Student: The target is a phage tail assembly protein, with this sequence: MVSTPEGERYFPCVNISGEPEAYFRMSPEDWLQAEMQGEIMALVHSHPGGLPWLSEADRRLQVQSDLPWWLVCRGTIHKFRCVPHLTGRRFEHGVTDCYTLFRDAYHLAGIEMPDFHRGDDWWRHGQNLYLDNLEATGLYQVPLSSAQPGDVLLCCFGSSVPNHAAIYCGDSELLHHIPEQLSKRERYTDKWQRRTHSLWRHREWHASAFTGICNDLAAASTFV

The starting minibinder is: GYEGLSDYEVLELKKYNVRLLKSLPPTEENRKERDEAISIIKELVDLIMDPNYKPKPDDRYIR

Predicted structure:
Amino acid sequence: MVSTPEGERYFPCVNISGEPEAYFRMSPEDWLQAEMQGEIMALVHSHPGGLPWLSEADRRLQVQSDLPWWLVCRGTIHKFRCVPHLTGRRFEHGVTDCYTLFRDAYHLAGIEMPDFHRGDDWWRHGQNLYLDNLEATGLYQVPLSSAQPGDVLLCCFGSSVPNHAAIYCGDSELLHHIPEQLSKRERYTDKWQRRTHSLWRHREWHASAFTGICNDLAAASTFV
Amino acid sequence: GYEGLSDYEVLELKKYNVRLLKSLPPTEENRKERDEAISIIKELVDLIMDPNYKPKPDDRYIR
Repeated sequence: MVSTPEGERYFPCVNISGEPEAYFRMSPEDWLQAEMQGEIMALVHSHPGGLPWLSEADRRLQVQSDLPWWLVCRGTIHKFRCVPHLTGRRFEHGVTDCYTLFRDAYHLAGIEMPDFHRGDDWWRHGQNLYLDNLEATGLYQVPLSSAQPGDVLLCCFGSSVPNHAAIYCGDSELLHHIPEQLSKRERYTDKWQRRTHSLWRHREWHASAFTGICNDLAAASTFV
Repeated sequence: GYEGLSDYEVLELKKYNVRLLKSLPPTEENRKERDEAISIIKELVDLIMDPNYKPKPDDRYIR
């Protein structure tokens, strides 16, 4: 898709992949023609008979291209923002923090979460952003014993108010982003268990949606 | 080649050459410079879309 002075336009491109069932590859000639028409705003890619999530190869190429990708699957367009890989992010409050990690992971799983304004140390100033907003955004509390991949773990770090969110990945692993650390996967050990407040599940979540997150985790590990 | 560049550097070099090409009228005076920019853009796009390309990490991912 290209933004032009006359509006947004689709430019058909040839898939030149040597393995077209496995990945998409646009020709340099088609790309250059699109560049000369305006600003490229998204790459459009199809999964005929495939799944509605970006593959490992798609995610790797998306991050390389630094563009939104629109995935056509079974007559529906699935729009994916170019979010950073879920692991290896530098922490910056309100930009690349624990909530942004959760929001971007859910985006890759096909669930768009709202972006909230977050003041520094909001839990010290009478705000309870997680507990006040999770139900309104589609999550409900579940027992810790029922944990499944994609559930959101709320944790307390130095506060009785939950101030941290992590994604349960199954197999006793969390995907999380703590200040002064790169985002990473970590085992759900006693230190996390002692800080656990509650566990939450999205109403639209189903087990296959975790595939979009797994594909990004695999793409990131290939390059580092 | 471009083997010494990160993902970010490859993208910025492609963007630079696209802007350069757009800034040059299609005159005979500019033909050589335009052809060079076109060649560079095509090489960088081919690299960006190569699933086997392994660029150097950049500051966005390492710390």

Tutor: All structures here, and whether each change helps or hurts binding, are computed predictions that no measurement has confirmed.

Student: What does Y61F do to the binder?

Tutor: It is predicted to be tolerated. This loop tyrosine only grazes target V63, H85, G88 and L182, while phenylalanine rests against target R90. Binder P51 loses a backbone hydrogen bond to target R60, but overall the hydroxyl seems dispensable. The starting design remains the reference.

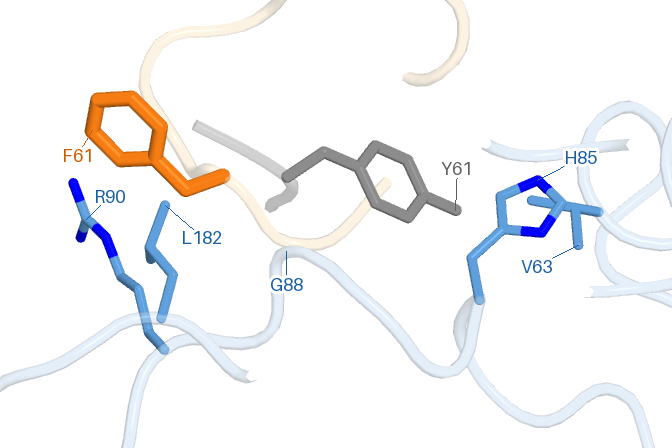
Y61F near target V63, H85, G88, R90 and L182, with the old side chain gray, the new one orange and target residues blue. The close-ups each come from a single predicted structure, whose polar contacts are dashed; the text goes by what most predictions agree on, which may be fewer bonds.

Student: What about K22Y/R63Y?

Tutor: Predicted affinity falls sharply, and no reliable pose emerges. In the binder's first helix, K22 hydrogen-bonds to the backbone of target E35 and G38 and lies against M36, whereas loop residue R63 just brushes target L182. Losing the lysine's flexible reach is the likelier cause, though this step cannot separate the mutations.

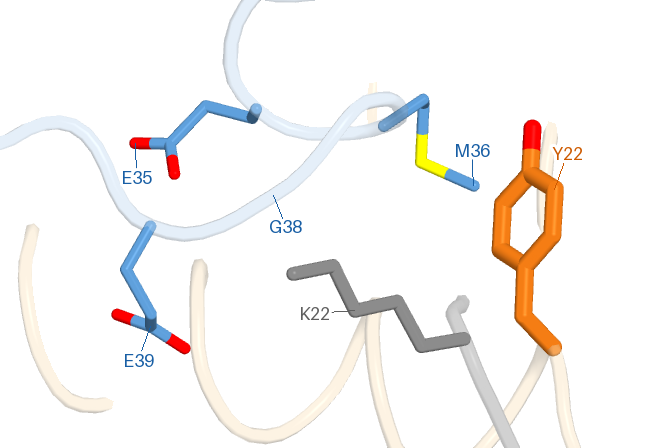
K22Y, laid onto the earlier pose, with target E35, M36, G38 and E39.

Student: And V18I/D50E?

Tutor: The pair is predicted to be damaging. Binder position 18, in the first helix, meets target E35 with either side chain. In the loop, glutamate 50 forms a salt bridge with target R25, which aspartate simply leaned on. However, binder I48 loses its backbone hydrogen bond to target Q64, and both I48 and L11 leave target S65. That rearrangement may outweigh the new charge pairs, which also include binder K15 with target D66.

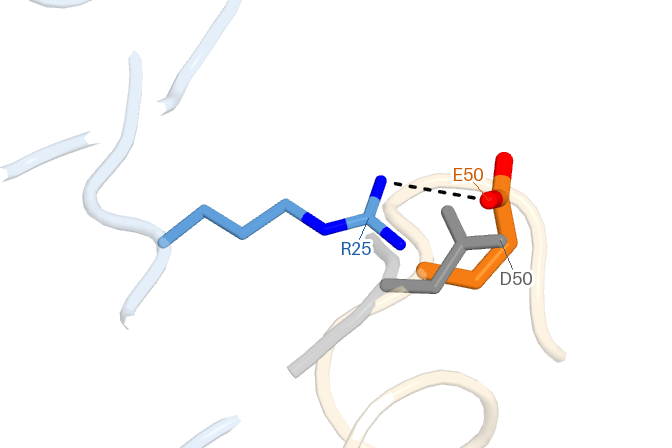
D50E beside target R25.

Student: How does D50W fare on its own?

Tutor: Predicted affinity falls. Tryptophan still lies against target R25, but the backbone hydrogen bonds from binder D46 to R25 and from binder I48 to target Q64 disappear. Both larger replacements at position 50 coincide with losing that Q64 bond, suggesting that extra bulk shifts the neighboring helix end.

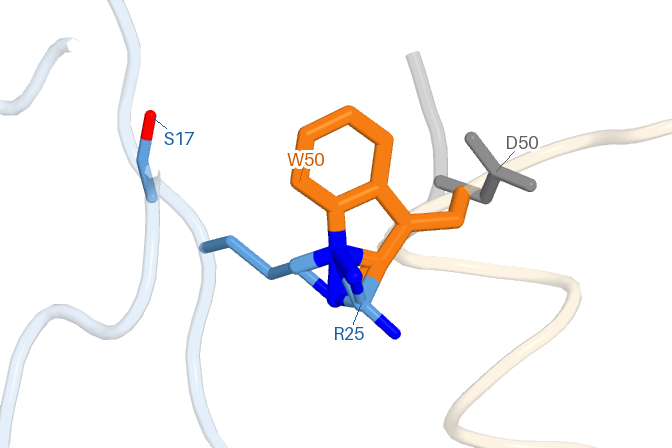
D50W with target S17 and R25.

Student: What happens with L47N?

Tutor: It is predicted to be severely damaging, leaving no trustworthy pose. Binder L47, in the second helix, hardly reaches target Q64, so its contacts don't explain this. Perhaps leucine supports the binder's own fold, which polar asparagine, a poor helix former, could weaken.

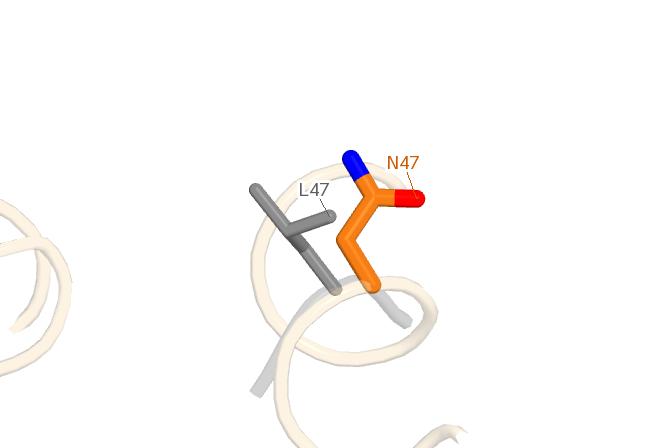
L47N, laid onto the earlier pose, with no target residue close enough to draw.

Student: What comes of I38L/P51A?

Tutor: Predicted affinity drops. Binder position 38, in the second helix, stays against target L32. In the loop, alanine keeps proline's backbone hydrogen bond to target R60 but trades contact with Y23 for L61. Binder K42 also leaves target L32, and binder K22 loses its bond to target G38. Either mutation could be responsible.

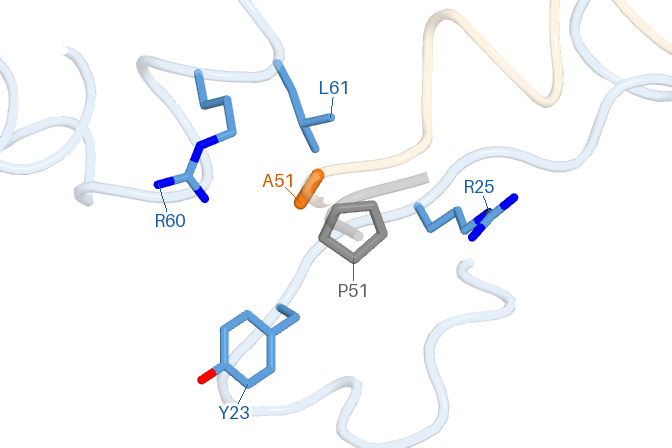
P51A among target Y23, R25, R60 and L61.

Student: And L11A/P51D?

Tutor: This combination is predicted to be damaging, and its pose is uncertain. Alanine shortens the binder's first-helix leucine that rests on target S65, while aspartate brings a charge to where proline meets the ring of target Y23. Either could plausibly cost nonpolar contact.

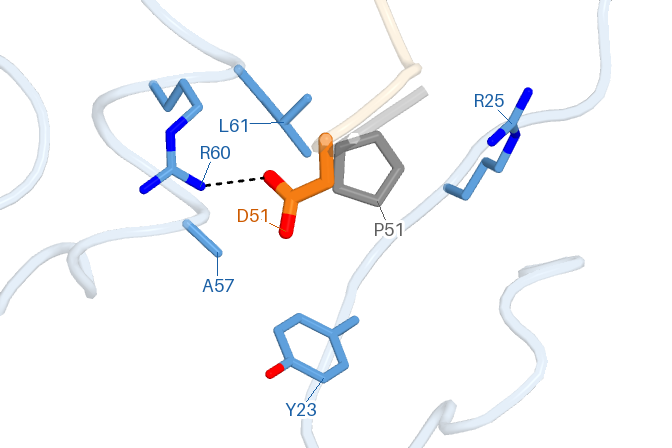
P51D with target Y23, R25, A57, R60 and L61.

Student: What does P51V do alone?

Tutor: Predicted affinity rises. Valine retains the contact with target Y23 and the backbone hydrogen bond to R60, and also reaches A57 and L61. Binder D50 gains a backbone hydrogen bond to target Q64. A compact, branched side chain seems to fill this largely nonpolar patch better than proline. This design becomes the reference.

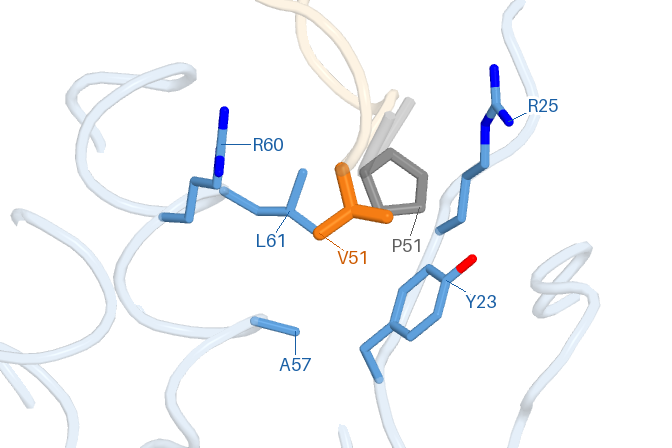
P51V with target Y23, R25, A57, R60 and L61.

Student: What about I48T on that background?

Tutor: The mutation is predicted to be damaging. Near the end of the binder's second helix, isoleucine sits against target W31 and S65 and makes a backbone hydrogen bond to Q64. Smaller, more polar threonine only skims target L61 and Q64. Binder M49 also leaves W31, and binder K14 loses its salt bridge to target E35, so isoleucine probably helps seat both helices.

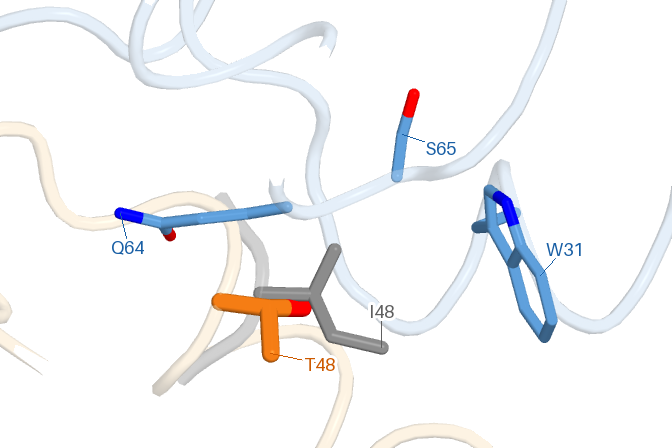
I48T near target W31, Q64 and S65.

Student: How does D59Y compare?

Tutor: Predicted affinity is essentially unchanged, and the reference stays. Both residues at this binder loop position make a backbone hydrogen bond to target R90. A bond through the main chain can survive a very different side chain, which may explain the indifference.

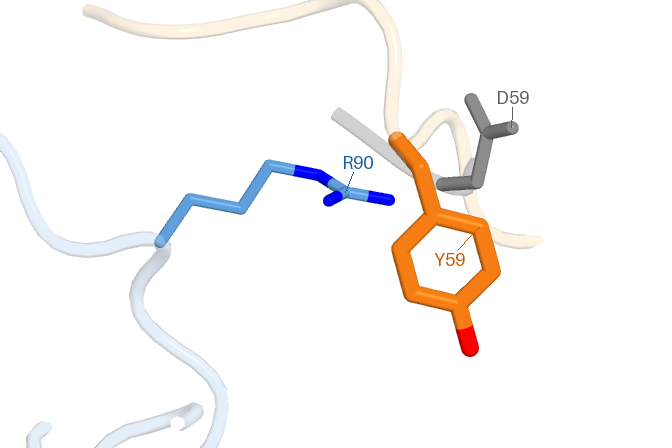
D59Y beside target R90.

Student: And D7N?

Tutor: It is predicted to be advantageous. Aspartate in the binder's first helix rests against target Q64. Asparagine keeps that contact and adds a hydrogen bond to the Q64 backbone. Its amide can donate to a carbonyl oxygen, which charged aspartate cannot, and this probably explains the gain. The reference now carries D7N/P51V.

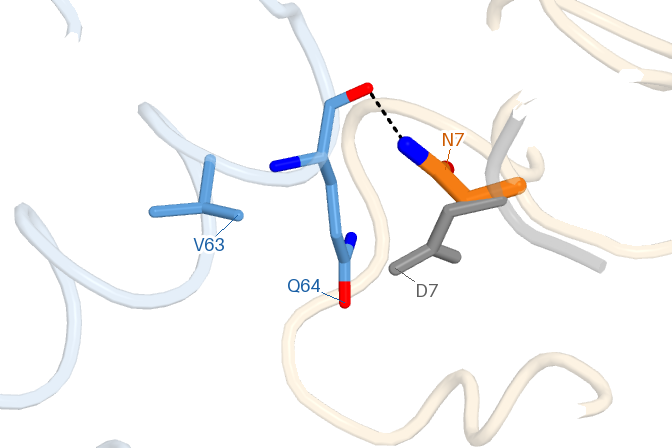
D7N with target V63 and Q64.

Student: What is the effect of L11F/V51L?

Tutor: Predicted affinity falls steeply. Binder L11 touches target S65 and D66, but phenylalanine keeps only D66. Leucine at binder position 51 touches target R60 and L61 as well as Y23 and A57, while binder M49 loses target L43. The larger side chains may disturb the fit despite the added contacts, though neither can be blamed individually.

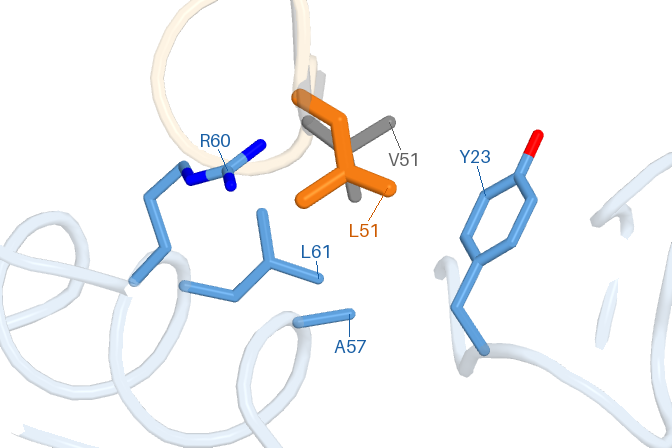
V51L among target Y23, A57, R60 and L61.

Student: What does I38L do by itself?

Tutor: It is predicted to be damaging. Leucine meets target L32 just as isoleucine does, but binder K42 loses its close packing with target E29, and binder M49 with target L43. Moving the side-chain branch may nudge the second helix. This also means the earlier I38L/P51A result need not reflect the alanine.

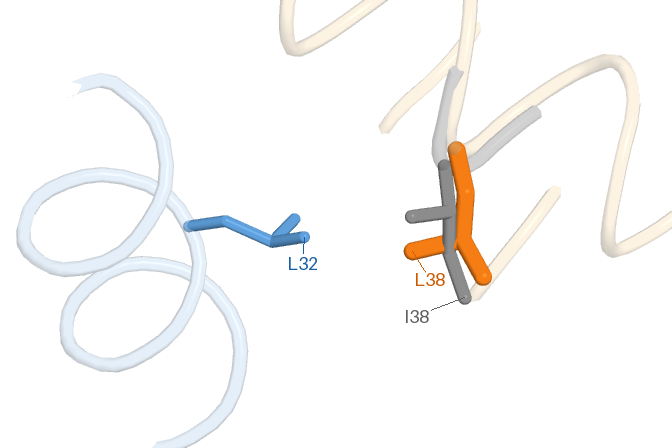
I38L against target L32.

Student: And I62V?

Tutor: That mutation is predicted to be tolerated. Near the binder's tail end, isoleucine touches target R90 and L182 and shares a main-chain hydrogen bond with R89. Valine keeps only the R90 contact, and binder P55 leaves target F223. These contacts apparently contribute little. The reference is unchanged.

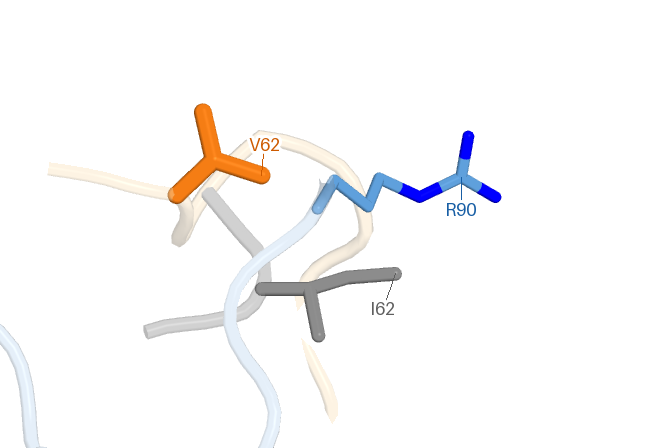
I62V near target R90, with the old binder laid onto the new pose.

Student: What about P55G/I62V together?

Tutor: Predicted affinity holds about level. Glycine gives up proline's contact with target F223 and finds no lasting partner, while valine merely brushes target P84. Binder I48 gains contact with target W31. The binder's tail again looks peripheral, and neither mutation is kept.

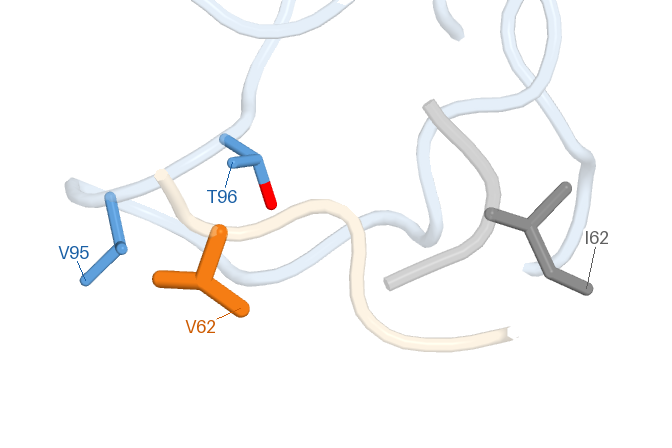
I62V with target V95 and T96, the old binder laid onto the new pose.

Student: How does K42Y/Y53R turn out?

Tutor: The pair is predicted to be advantageous. In the binder's second helix, tyrosine gives up lysine's salt bridge to target E29 but covers P28, E29 and L32. In the loop, Y53 rested on target Q64, whereas arginine only grazes Q64 and F223. Binder L21 gains contact with target L32, and binder L47 gains a backbone hydrogen bond to Q64. The ring's broader coverage is a plausible cause, but neither mutation is isolated. Both join the reference.

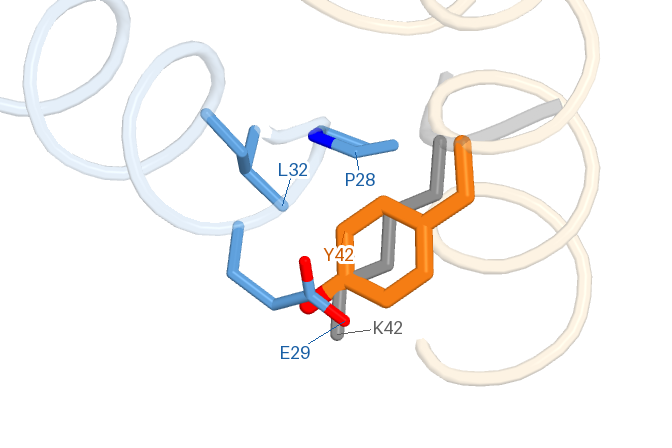
K42Y with target P28, E29 and L32.

Student: And K14H/R53V?

Tutor: Predicted affinity falls. In the binder's first helix, K14 lies against target W31 and forms a salt bridge with E35. Histidine hydrogen-bonds to both, but is shorter and usually uncharged. Valine 53 only skims target Q64, and binder L47 loses its bond there. The missing salt bridge may matter, though the valine could contribute too.

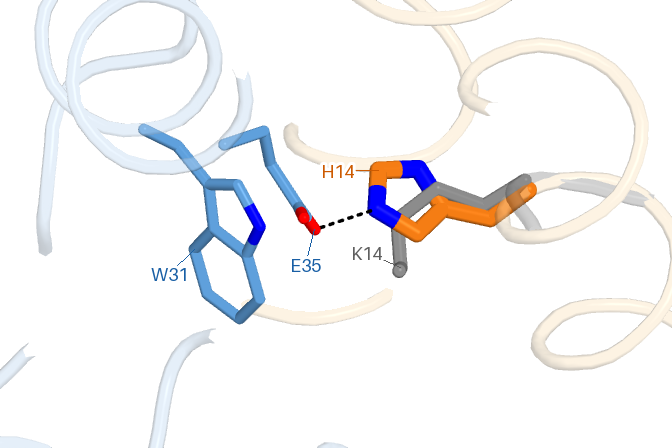
K14H with target W31 and E35.

Student: Which design is best overall?

Tutor: The one carrying D7N/K42Y/P51V/Y53R. Its predicted affinity is far above that of the start, and its interface is modelled with confidence.

Its sequence is: GYEGLSNYEVLELKKYNVRLLKSLPPTEENRKERDEAISIIYELVDLIMDVNRKPKPDDRYIR

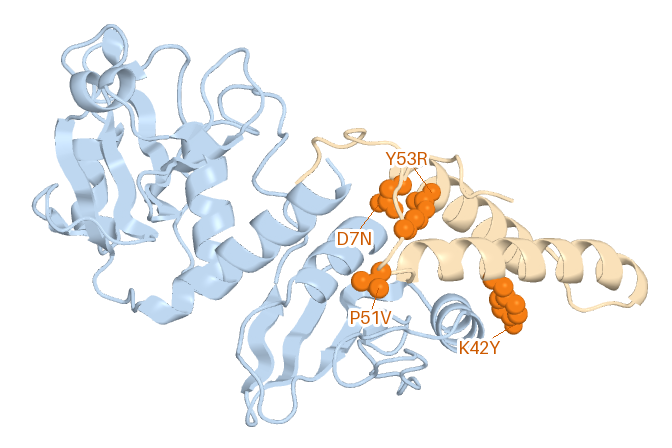
The final complex, with the target pale blue, the binder pale orange and side chains that differ from the start as orange spheres.

Student: So what does this target want from a binder?

Tutor: The predictions favor two helices presenting nonpolar side chains to target P28, W31, L32 and M36. Binder L21, I38, I41, Y42, V45 and I48 supply that surface, with M49 reaching from target F24 through M26 to W31. Shape matters: isoleucine is preferred to leucine at 38 and to threonine at 48. Just beyond the second helix, compact valine at 51 suits target Y23, A57 and L61.

Around that core, the favored design uses asparagine at 7 to bond to the target backbone at V63 and Q64, and leucine at 11 against target S65 and D66. Lysines at 14 and 22 engage the side chain and backbone of target E35 respectively, and aspartate at 46 pairs with target R25. Binder positions 47, 48 and 50 make backbone hydrogen bonds to target Q64.

The predictions argue against bulk at 50 and polar replacements at 47 or 48. Changing 11, 14 or 22 also looks risky, although that evidence comes only from paired mutations. Tail positions 55, 59, 61 and 62 accept the changes tried without benefit, so the predictions favor refining the fit of the helices and position 51.